# Nanobody edits at the interface with a Cyanophyceae helix-turn-helix domain protein

The target was a helix-turn-helix domain protein from Cyanophyceae.

Target sequence: MSISEHTNLPQEQETLASFVQRVRASLGLSQHEVALKAGIHLQSLGKIERGLTSRLNYKTLNGLALALQTPVEYLDAVSKGLPLAATTELKFCPHCWTPGTAPDPLWTHARAKFCCFCGFQLINRCPSCSEPISSMKFRFCPFCGCSYKAKTTAG

Starting nanobody (VHH), numbered sequentially along the chain: EVQLVESGGGLVQPGGSLTLSCAASGFTISNYALAWYRQAPGKKRELVAGINTDVLIIVMDSVKGRFTISRDNAKNSVYLQMNSLRAEDTAVYYCAAIRLQKGYKEYWGQGTLVTVSS

Predicted structure:
């Protein structure tokens, strides 16, 4: 089963409400759990899931992205109604990628599984703790501190 | 060594009260969201109440008005006051500490049994 089919990838034209509700349910989390983890009031999360909130400040976006284990870029784009064509899936080559830069567009296609430059398997989760990668700007996993870039050491 | 140790569970009659305590050691709770979860036999573990670092409180609807969560950062402890207990509150109660930023951490206690029966 593909790691992108049932979790954090927004569907085309999916509303913020639908995306948040679907991802939360796929993780088996209650609204209470998400609200606690995101640091937002339960009523605020309820309004988001009912489509009554269209503006999210950065603190709310970041907290919600972390709680839902989804890249903040996906959540931000969905909240703004923007397409994800350039970042269809947040994946990168652990060998070729330069930390702090956007992934090569050839890596982010939904069906891409291997780097076309070096053959390494593309990753979208921390190699140490398996948590989803939450931002293309991070060099290190915010959950465990692991470097996303593969080391050159034979090991 | 990091530990969360729950105490205060036991047998109580319906309508009774219990106070659960959870003491943390090996880390300071000030940067953690704290939560009580429970797991009844044959059921999935569920959040009962939580309190974040900004003292935002989240409480499950079925226990709202009956259960109160509090934290004492100076004593490195979190508490759950349970009033008006019902048979459906019977479960093993777990303390959890969760940090989302500056390195994700999630610690769990071993649990304390609460039995509500006549």
């Amino acid at each position: 089963m593909s790691i992108s089919e049932h979790t954090n990838l927004p569907q085309e034209q999916e509303t913020l409400a639908s995306f948040v509700q679907r991802v939360r349910a796929s993780l088996g989390l209650s609204q209470h759990e998400v609200a606690l983890k995101a640091g937002i009031h339960l009523q605020s999360l309820g309004k988001i899931e009912r489509g009554l909130t269209s503006r999210l400040n950065y603190k709310t976006l970041n907290g919600l992205a972390l709680a839902l284990q989804t890249p903040v870029e996906y959540l931000d784009a969905v909240s703004k109604g923007l397409p994800l064509a350039a970042t269809t899936e947040l994946k990168f080559c652990p060998h070729c990628w330069t930390p702090g830069t956007a992934p090569d567009p050839l890596w982010t296609h939904a069906r891409a599984k291997f780097c076309c430059f070096c053959g390494f398997q593309l990753i979208n989760r921390c190699p140490s703790c398996s948590e989803p990668i939450s931002s293309m700007k991070f060099r290190f996993c915010p959950f465990c501190g692991c470097s996303y870039k593969a080391k050159t050491t034979a090991g | 060594e990091v530990q969360l140790v729950e105490s205060g569970g036991g047998l109580v009659q319906p309508g009774g009260s219990l106070t659960l305590s959870c003491a943390a050691s090996g880390f300071t709770i000030s940067n953690y969201a704290l939560a009580w979860y429970r797991q009844a036999p044959g059921k999935k573990r569920e959040l009962v109440a939580g309190i974040n670092t900004d003292v935002l409180i989240i409480v499950m609807d079925s226990v709202k008005g009956r259960f109160t969560i509090s934290r004492d950062n100076a004593k490195n402890s979190v508490y759950l006051q349970m009033n008006s207990l019902r048979a459906e509150d019977t479960a093993v109660y777990y303390c959890a500490a969760i940090r989302l930023q500056k390195g994700y951490k999630e610690y769990w206690g071993q649990g304390t049994l609460v039995t509500v029966s006549s």

All structures and binding effects here were computed, and experiments would be needed to confirm them.

## The CDR3 loop

The first candidate carried K102G in CDR3 and was predicted to bind more tightly than the starting design. The lysine had made no steady contact with the target, whereas the glycine formed a backbone hydrogen bond to target D104. The pose also shifted: binder Q101 came to rest against target F117, and binder Y104 gained a backbone hydrogen bond to target T98 and packing against target T101. Glycine allows backbone conformations that other residues disfavor, which may have let the loop settle onto the target. This candidate became the current lead.

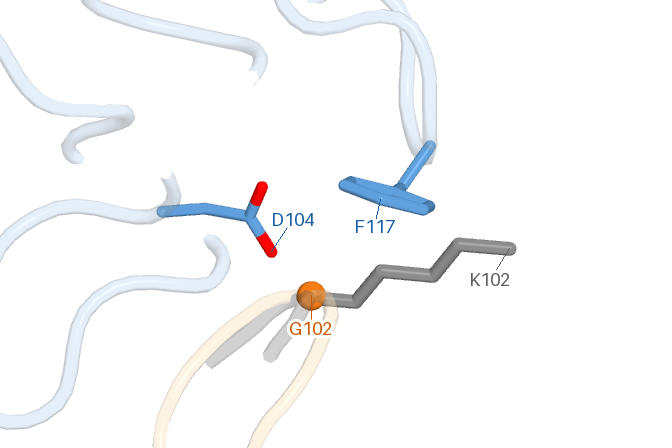
K102G near target D104 and F117, with the old binder laid onto the new pose (old side chain gray, new residue orange, target residues blue). These views use one predicted model apiece and draw its polar contacts as dashes; the text follows the consensus of the predictions, so the two can differ.

## The CDR2 face

With V55G in CDR2, predicted affinity fell relative to the current lead. Neither valine nor glycine held a steady target contact, so the contacts did not explain the loss. Valine may have helped to maintain the shape of the loop, and it was kept.

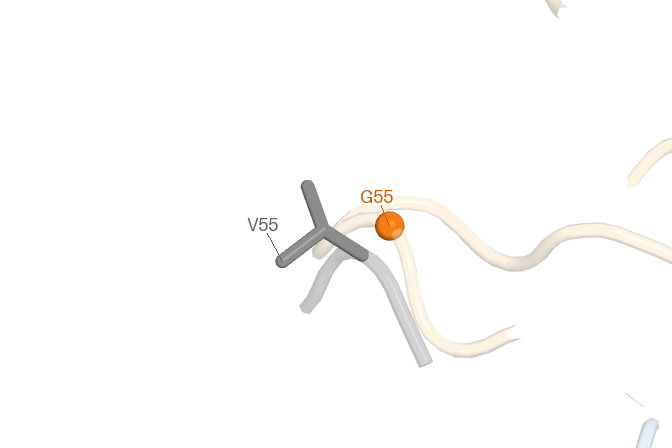
V55G, with no target residue close enough to be drawn.

The candidate with G50W, also in CDR2, was predicted to bind far worse. Binder G50 had only grazed target L36, and with tryptophan there the nanobody could not be placed on the target with confidence. A large indole ring probably needed more room than the site offered. The edit was dropped.

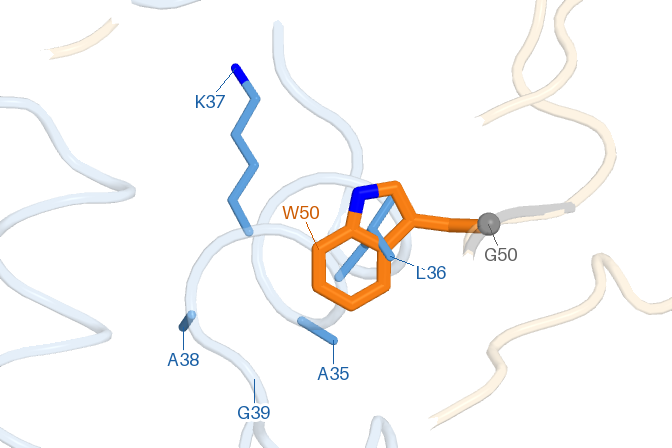
G50W laid onto the earlier design's pose, with target A35, L36, K37, A38 and G39.

I58L in CDR2 made the modelled interface deteriorate sharply. The isoleucine had packed against target H32 and L36, while the leucine candidate had no reliable pose. The two side chains are alike in size and hydrophobicity, but isoleucine branches at the beta carbon and leucine one carbon further out. Shape therefore seemed to matter here, and I58 stayed.

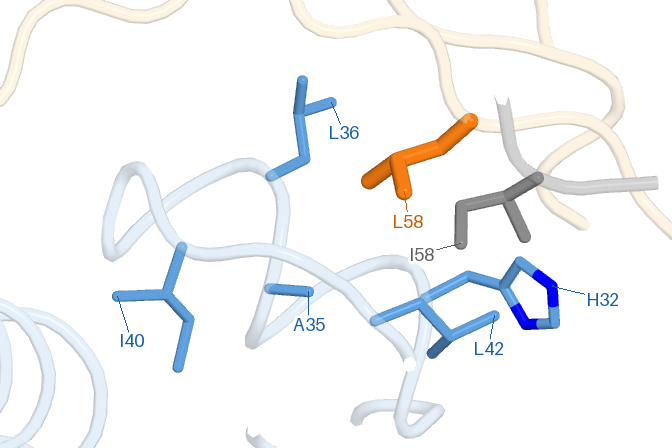
I58L among target H32, A35, L36, I40 and L42.

When G50S was tried, the nanobody was predicted to bind much more weakly. Glycine's glancing contact with target L36 gave way to a complex with no well-defined arrangement. Serine adds only a small polar side chain, so its sharing tryptophan's fate suggested that the position needed either the empty space or the backbone freedom of glycine. The current lead was unchanged.

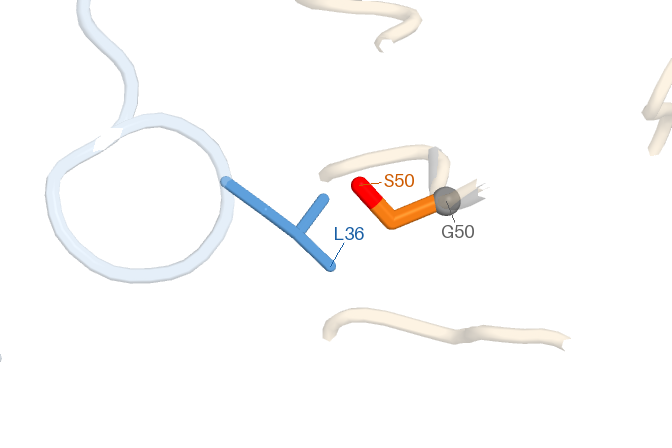
G50S laid onto the earlier design's pose, beside target L36.

## Positions in CDR3 and CDR2

G102M in CDR3 brought a large fall in predicted affinity. The glycine backbone had been hydrogen-bonded to target D104, and the methionine candidate yielded no trustworthy pose. Both long side chains seen here, lysine and methionine, fared worse than glycine. Since methionine is uncharged, bulk or backbone geometry was a likelier cause than charge alone. G102 was retained.

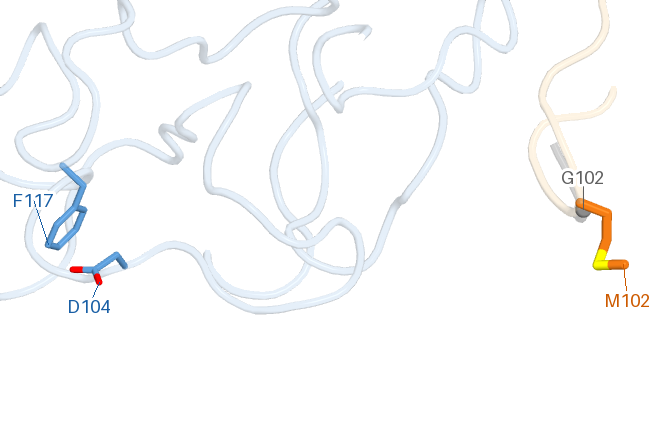
G102M with target D104 and F117.

A candidate bearing I58R in CDR2 was predicted to bind far more weakly and was set aside. Where isoleucine had lain against target H32 and L36, arginine left the binding mode unresolved. A long, charged side chain was presumably a poor substitute for a compact hydrophobic one against a histidine ring and a leucine.

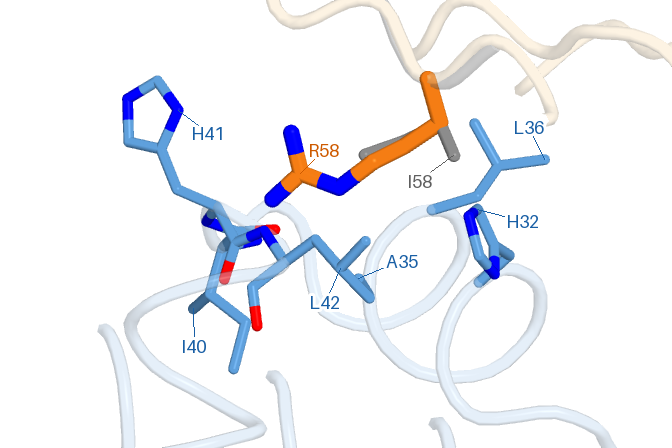
I58R laid onto the earlier design's pose, with target H32, A35, L36, I40, H41 and L42.

The modelled interface deteriorated greatly with G103D in CDR3. Binder G103 had lightly brushed target C96, T98, D104 and W107, and no dependable placement emerged for the aspartate candidate. The new side chain may have crowded these neighbors, brought a negative charge too near target D104, or distorted the loop. This one edit could not separate those possibilities, and the glycine stayed.

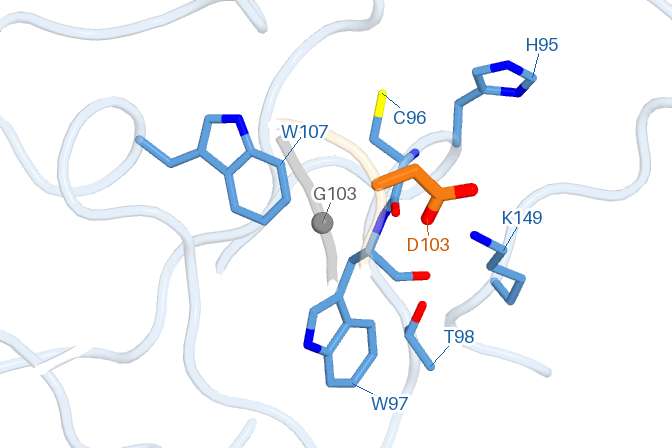
G103D laid onto the earlier design's pose, with target H95, C96, W97, T98, W107 and K149.

With Q101R in CDR3, predicted affinity rose. The glutamine had packed against target F117. The arginine instead lay against target L66 and L106 and formed a salt bridge with target D104. Arginine pairs a hydrocarbon stem with a positively charged tip, which plausibly suited a patch with two leucines near an aspartate. The edit joined K102G in the current lead.

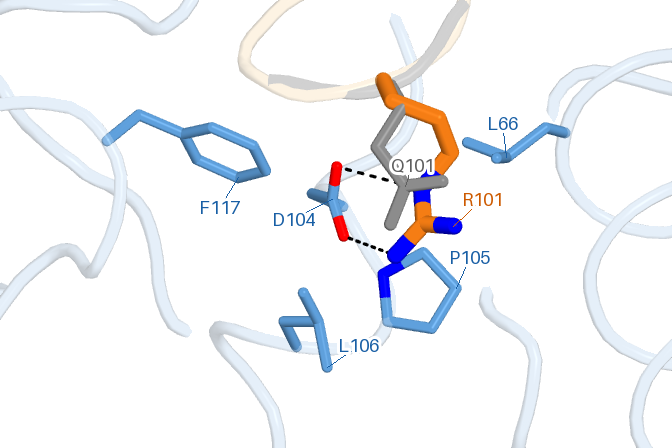
Q101R with target L66, D104, P105, L106 and F117.

## The CDR1 side

The candidate with A35Y in the binder's CDR1 was predicted to bind much worse. This alanine had made only marginal contact with target L36, and the tyrosine version could not be positioned reliably. As at binder position 50, a light contact may have marked a confined space with no room for an aromatic ring. The edit was not carried forward.

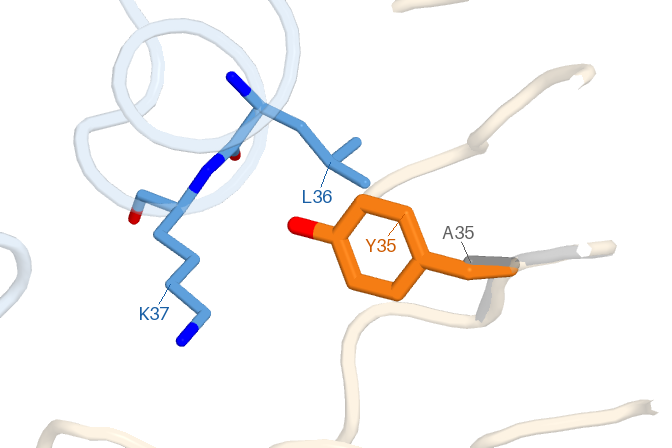
Binder A35Y laid onto the earlier design's pose, with target L36 and K37.

A33V, also in CDR1, improved the modelled interface. Binder A33 had touched target L36 in the starting design but had no steady contact in the current lead. Valine packed against that leucine, its two extra methyl groups probably bridging a small hydrophobic gap. Although binder I58 lost its packing against target A35, the candidate became the current lead, now carrying A33V, Q101R and K102G.

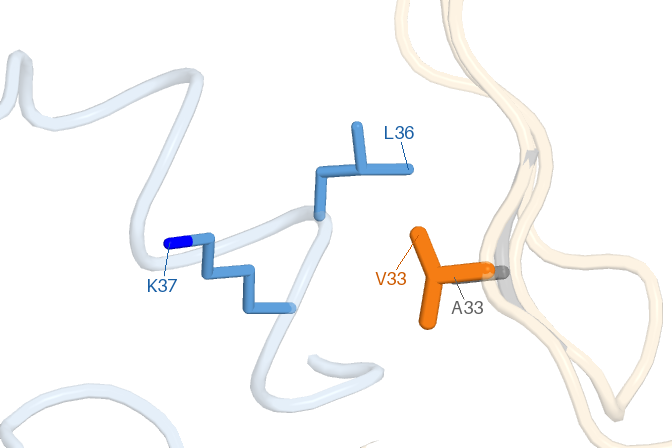
A33V beside target L36 and K37.

## Charged positions in CDR3 and CDR2

K105H in CDR3 left predicted affinity about the same. The lysine had just skimmed target T98, and the histidine made no lasting contact. Binder framework residue L47 gained packing against target L36, without a clear overall benefit. The lysine's contact apparently contributed little, and the current lead stood.

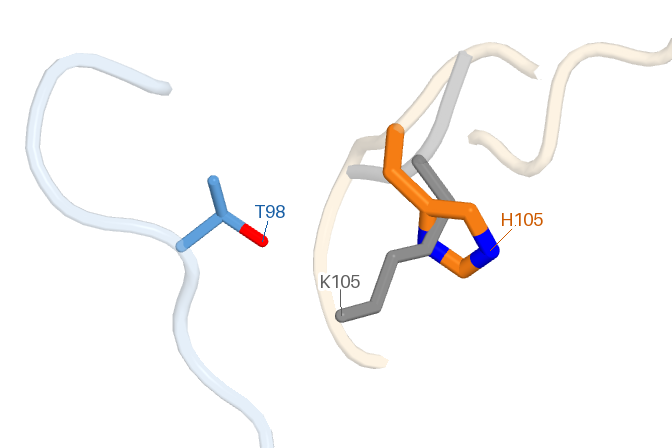
K105H with target T98.

The candidate with D54R in CDR2 was predicted to bind about as well as the current lead. Neither residue engaged the target steadily, which may be why the charge reversal was tolerated. Nearby, binder N52 lost its hydrogen bond to the backbone of target L36, at no evident net cost. The edit was not adopted.

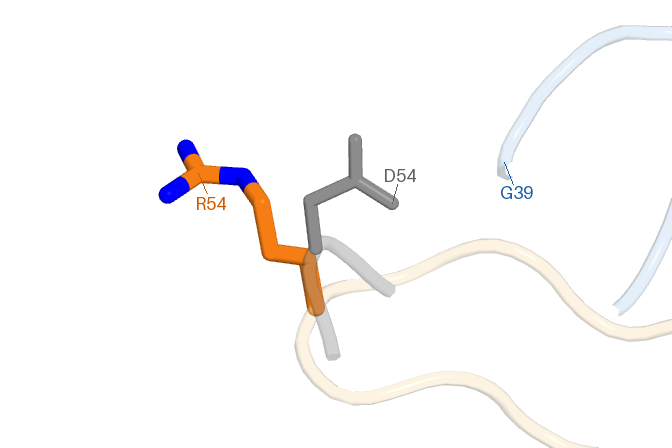
D54R with target G39.

Predicted affinity was essentially unchanged by R99Q in CDR3. Neither arginine nor glutamine had a steady partner on the target, although binder L47 again picked up packing against target L36. The positive charge at binder position 99 seemed dispensable, but with nothing gained overall, R99 remained.

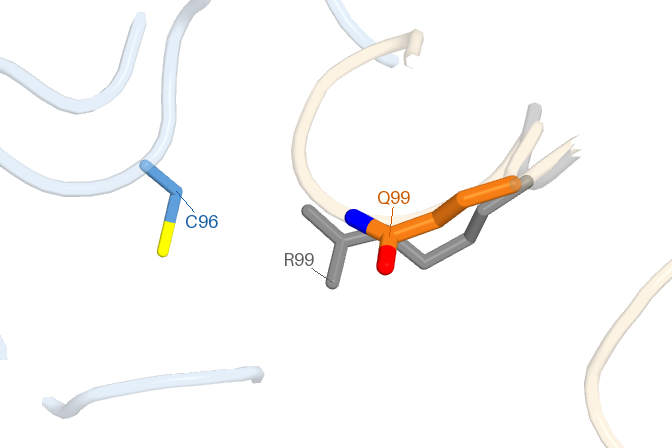
R99Q with target C96.

## CDR2 against the target helix

With I58V, the modelled interface neither improved nor deteriorated appreciably. Valine packed against target H32 and L36 just as isoleucine had, and binder L47 added a contact with target L36. Valine is one carbon smaller but shares isoleucine's beta branch, which leucine and arginine lack. Together the variants suggested a preference for a hydrophobic side chain that branches close to the backbone. The current lead kept I58.

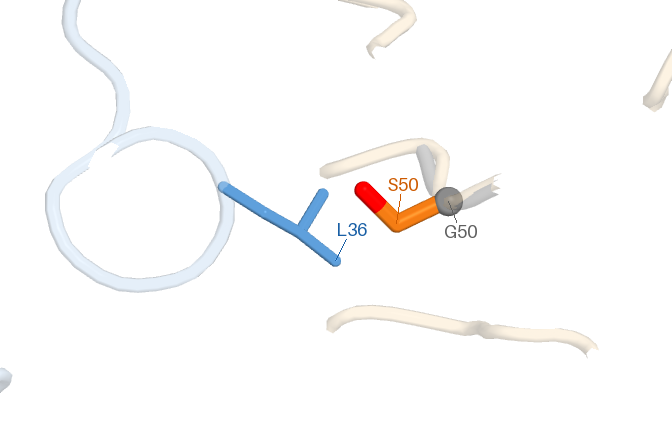
I58V with target H32, A35, L36 and L42.

G50S was tried again, now alongside Q101R and A33V, and predicted affinity once more fell steeply. Glycine still made only slight contact with target L36, and the serine candidate again lacked a credible pose. The gains in CDR1 and CDR3 evidently did not make up for a serine here, and the edit was discarded.

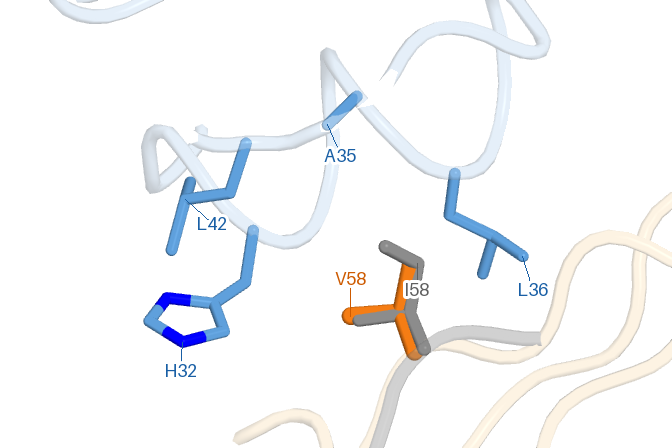
G50S laid onto the pose of the design it was made from, next to target L36.

The G50E candidate was predicted to bind far worse and was also rejected. In place of glycine's faint contact with target L36, there was no convincing bound arrangement. Aromatic, small polar and acidic replacements had all fared badly, which pointed to a need for glycine itself more than to a problem with any one chemistry.

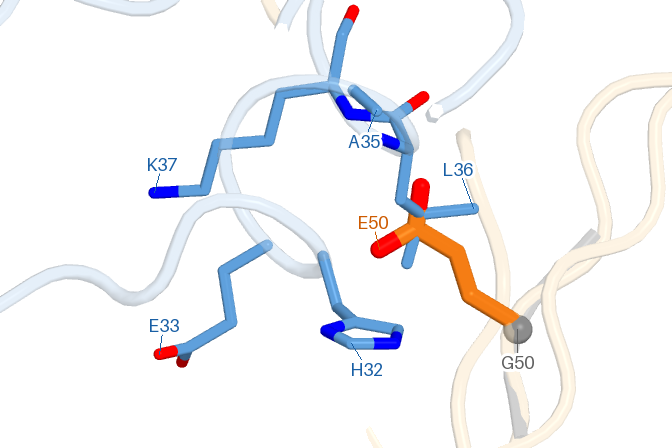
G50E laid onto the earlier design's pose, with target H32, E33, A35, L36 and K37.

## The whole interface

The best design of the series carried A33V, Q101R and K102G. It was predicted to bind far more tightly than the starting design, although confidence in its modelled interface was moderate.

Final sequence: EVQLVESGGGLVQPGGSLTLSCAASGFTISNYVLAWYRQAPGKKRELVAGINTDVLIIVMDSVKGRFTISRDNAKNSVYLQMNSLRAEDTAVYYCAAIRLRGGYKEYWGQGTLVTVSS

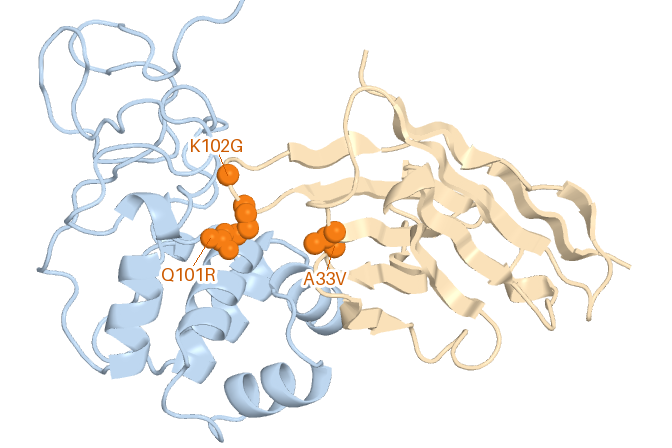
The whole final complex, with the target pale blue, the binder pale orange and the side chains that differ from the start as orange spheres.

The predictions favored a binder that covered two areas of the target. The first was the helical stretch around target L36 and the loop after it, met largely by hydrophobic side chains. Valine was preferred to alanine at binder position 33, against target L36, and isoleucine or valine suited position 58, against target H32 and L36. In the final model, binder L47 and M60 also met target H32, binder Y37 hydrogen-bonded to target E33, binder N52 hydrogen-bonded to the backbone of target L36 and K37, and binder L56 lay along target G39, I40 and H41. Those supporting positions were never edited, so their best side chains remained unknown.

The second area, around target D104 and L66, was engaged by CDR3. Here the predictions favored arginine at binder position 101, for a salt bridge to target D104 and packing on target L66, followed by glycine at 102, whose backbone bonded to the same aspartate, and glycine at 103. On either side, the unedited binder L100 rested on target K37 and L66, and binder Y104 contacted target Q69, T98 and T101.

The binder changes to avoid, according to the predictions, were any of the tested side chains at position 50, tyrosine at 35, glycine at 55, leucine or arginine at 58, a long side chain at 102 and aspartate at 103. The charge changes at 54, 99 and 105 made little difference. Overall, the models favored small residues where the binder passed close to the target, beta-branched hydrophobic residues against target L36, and a positive charge within reach of target D104.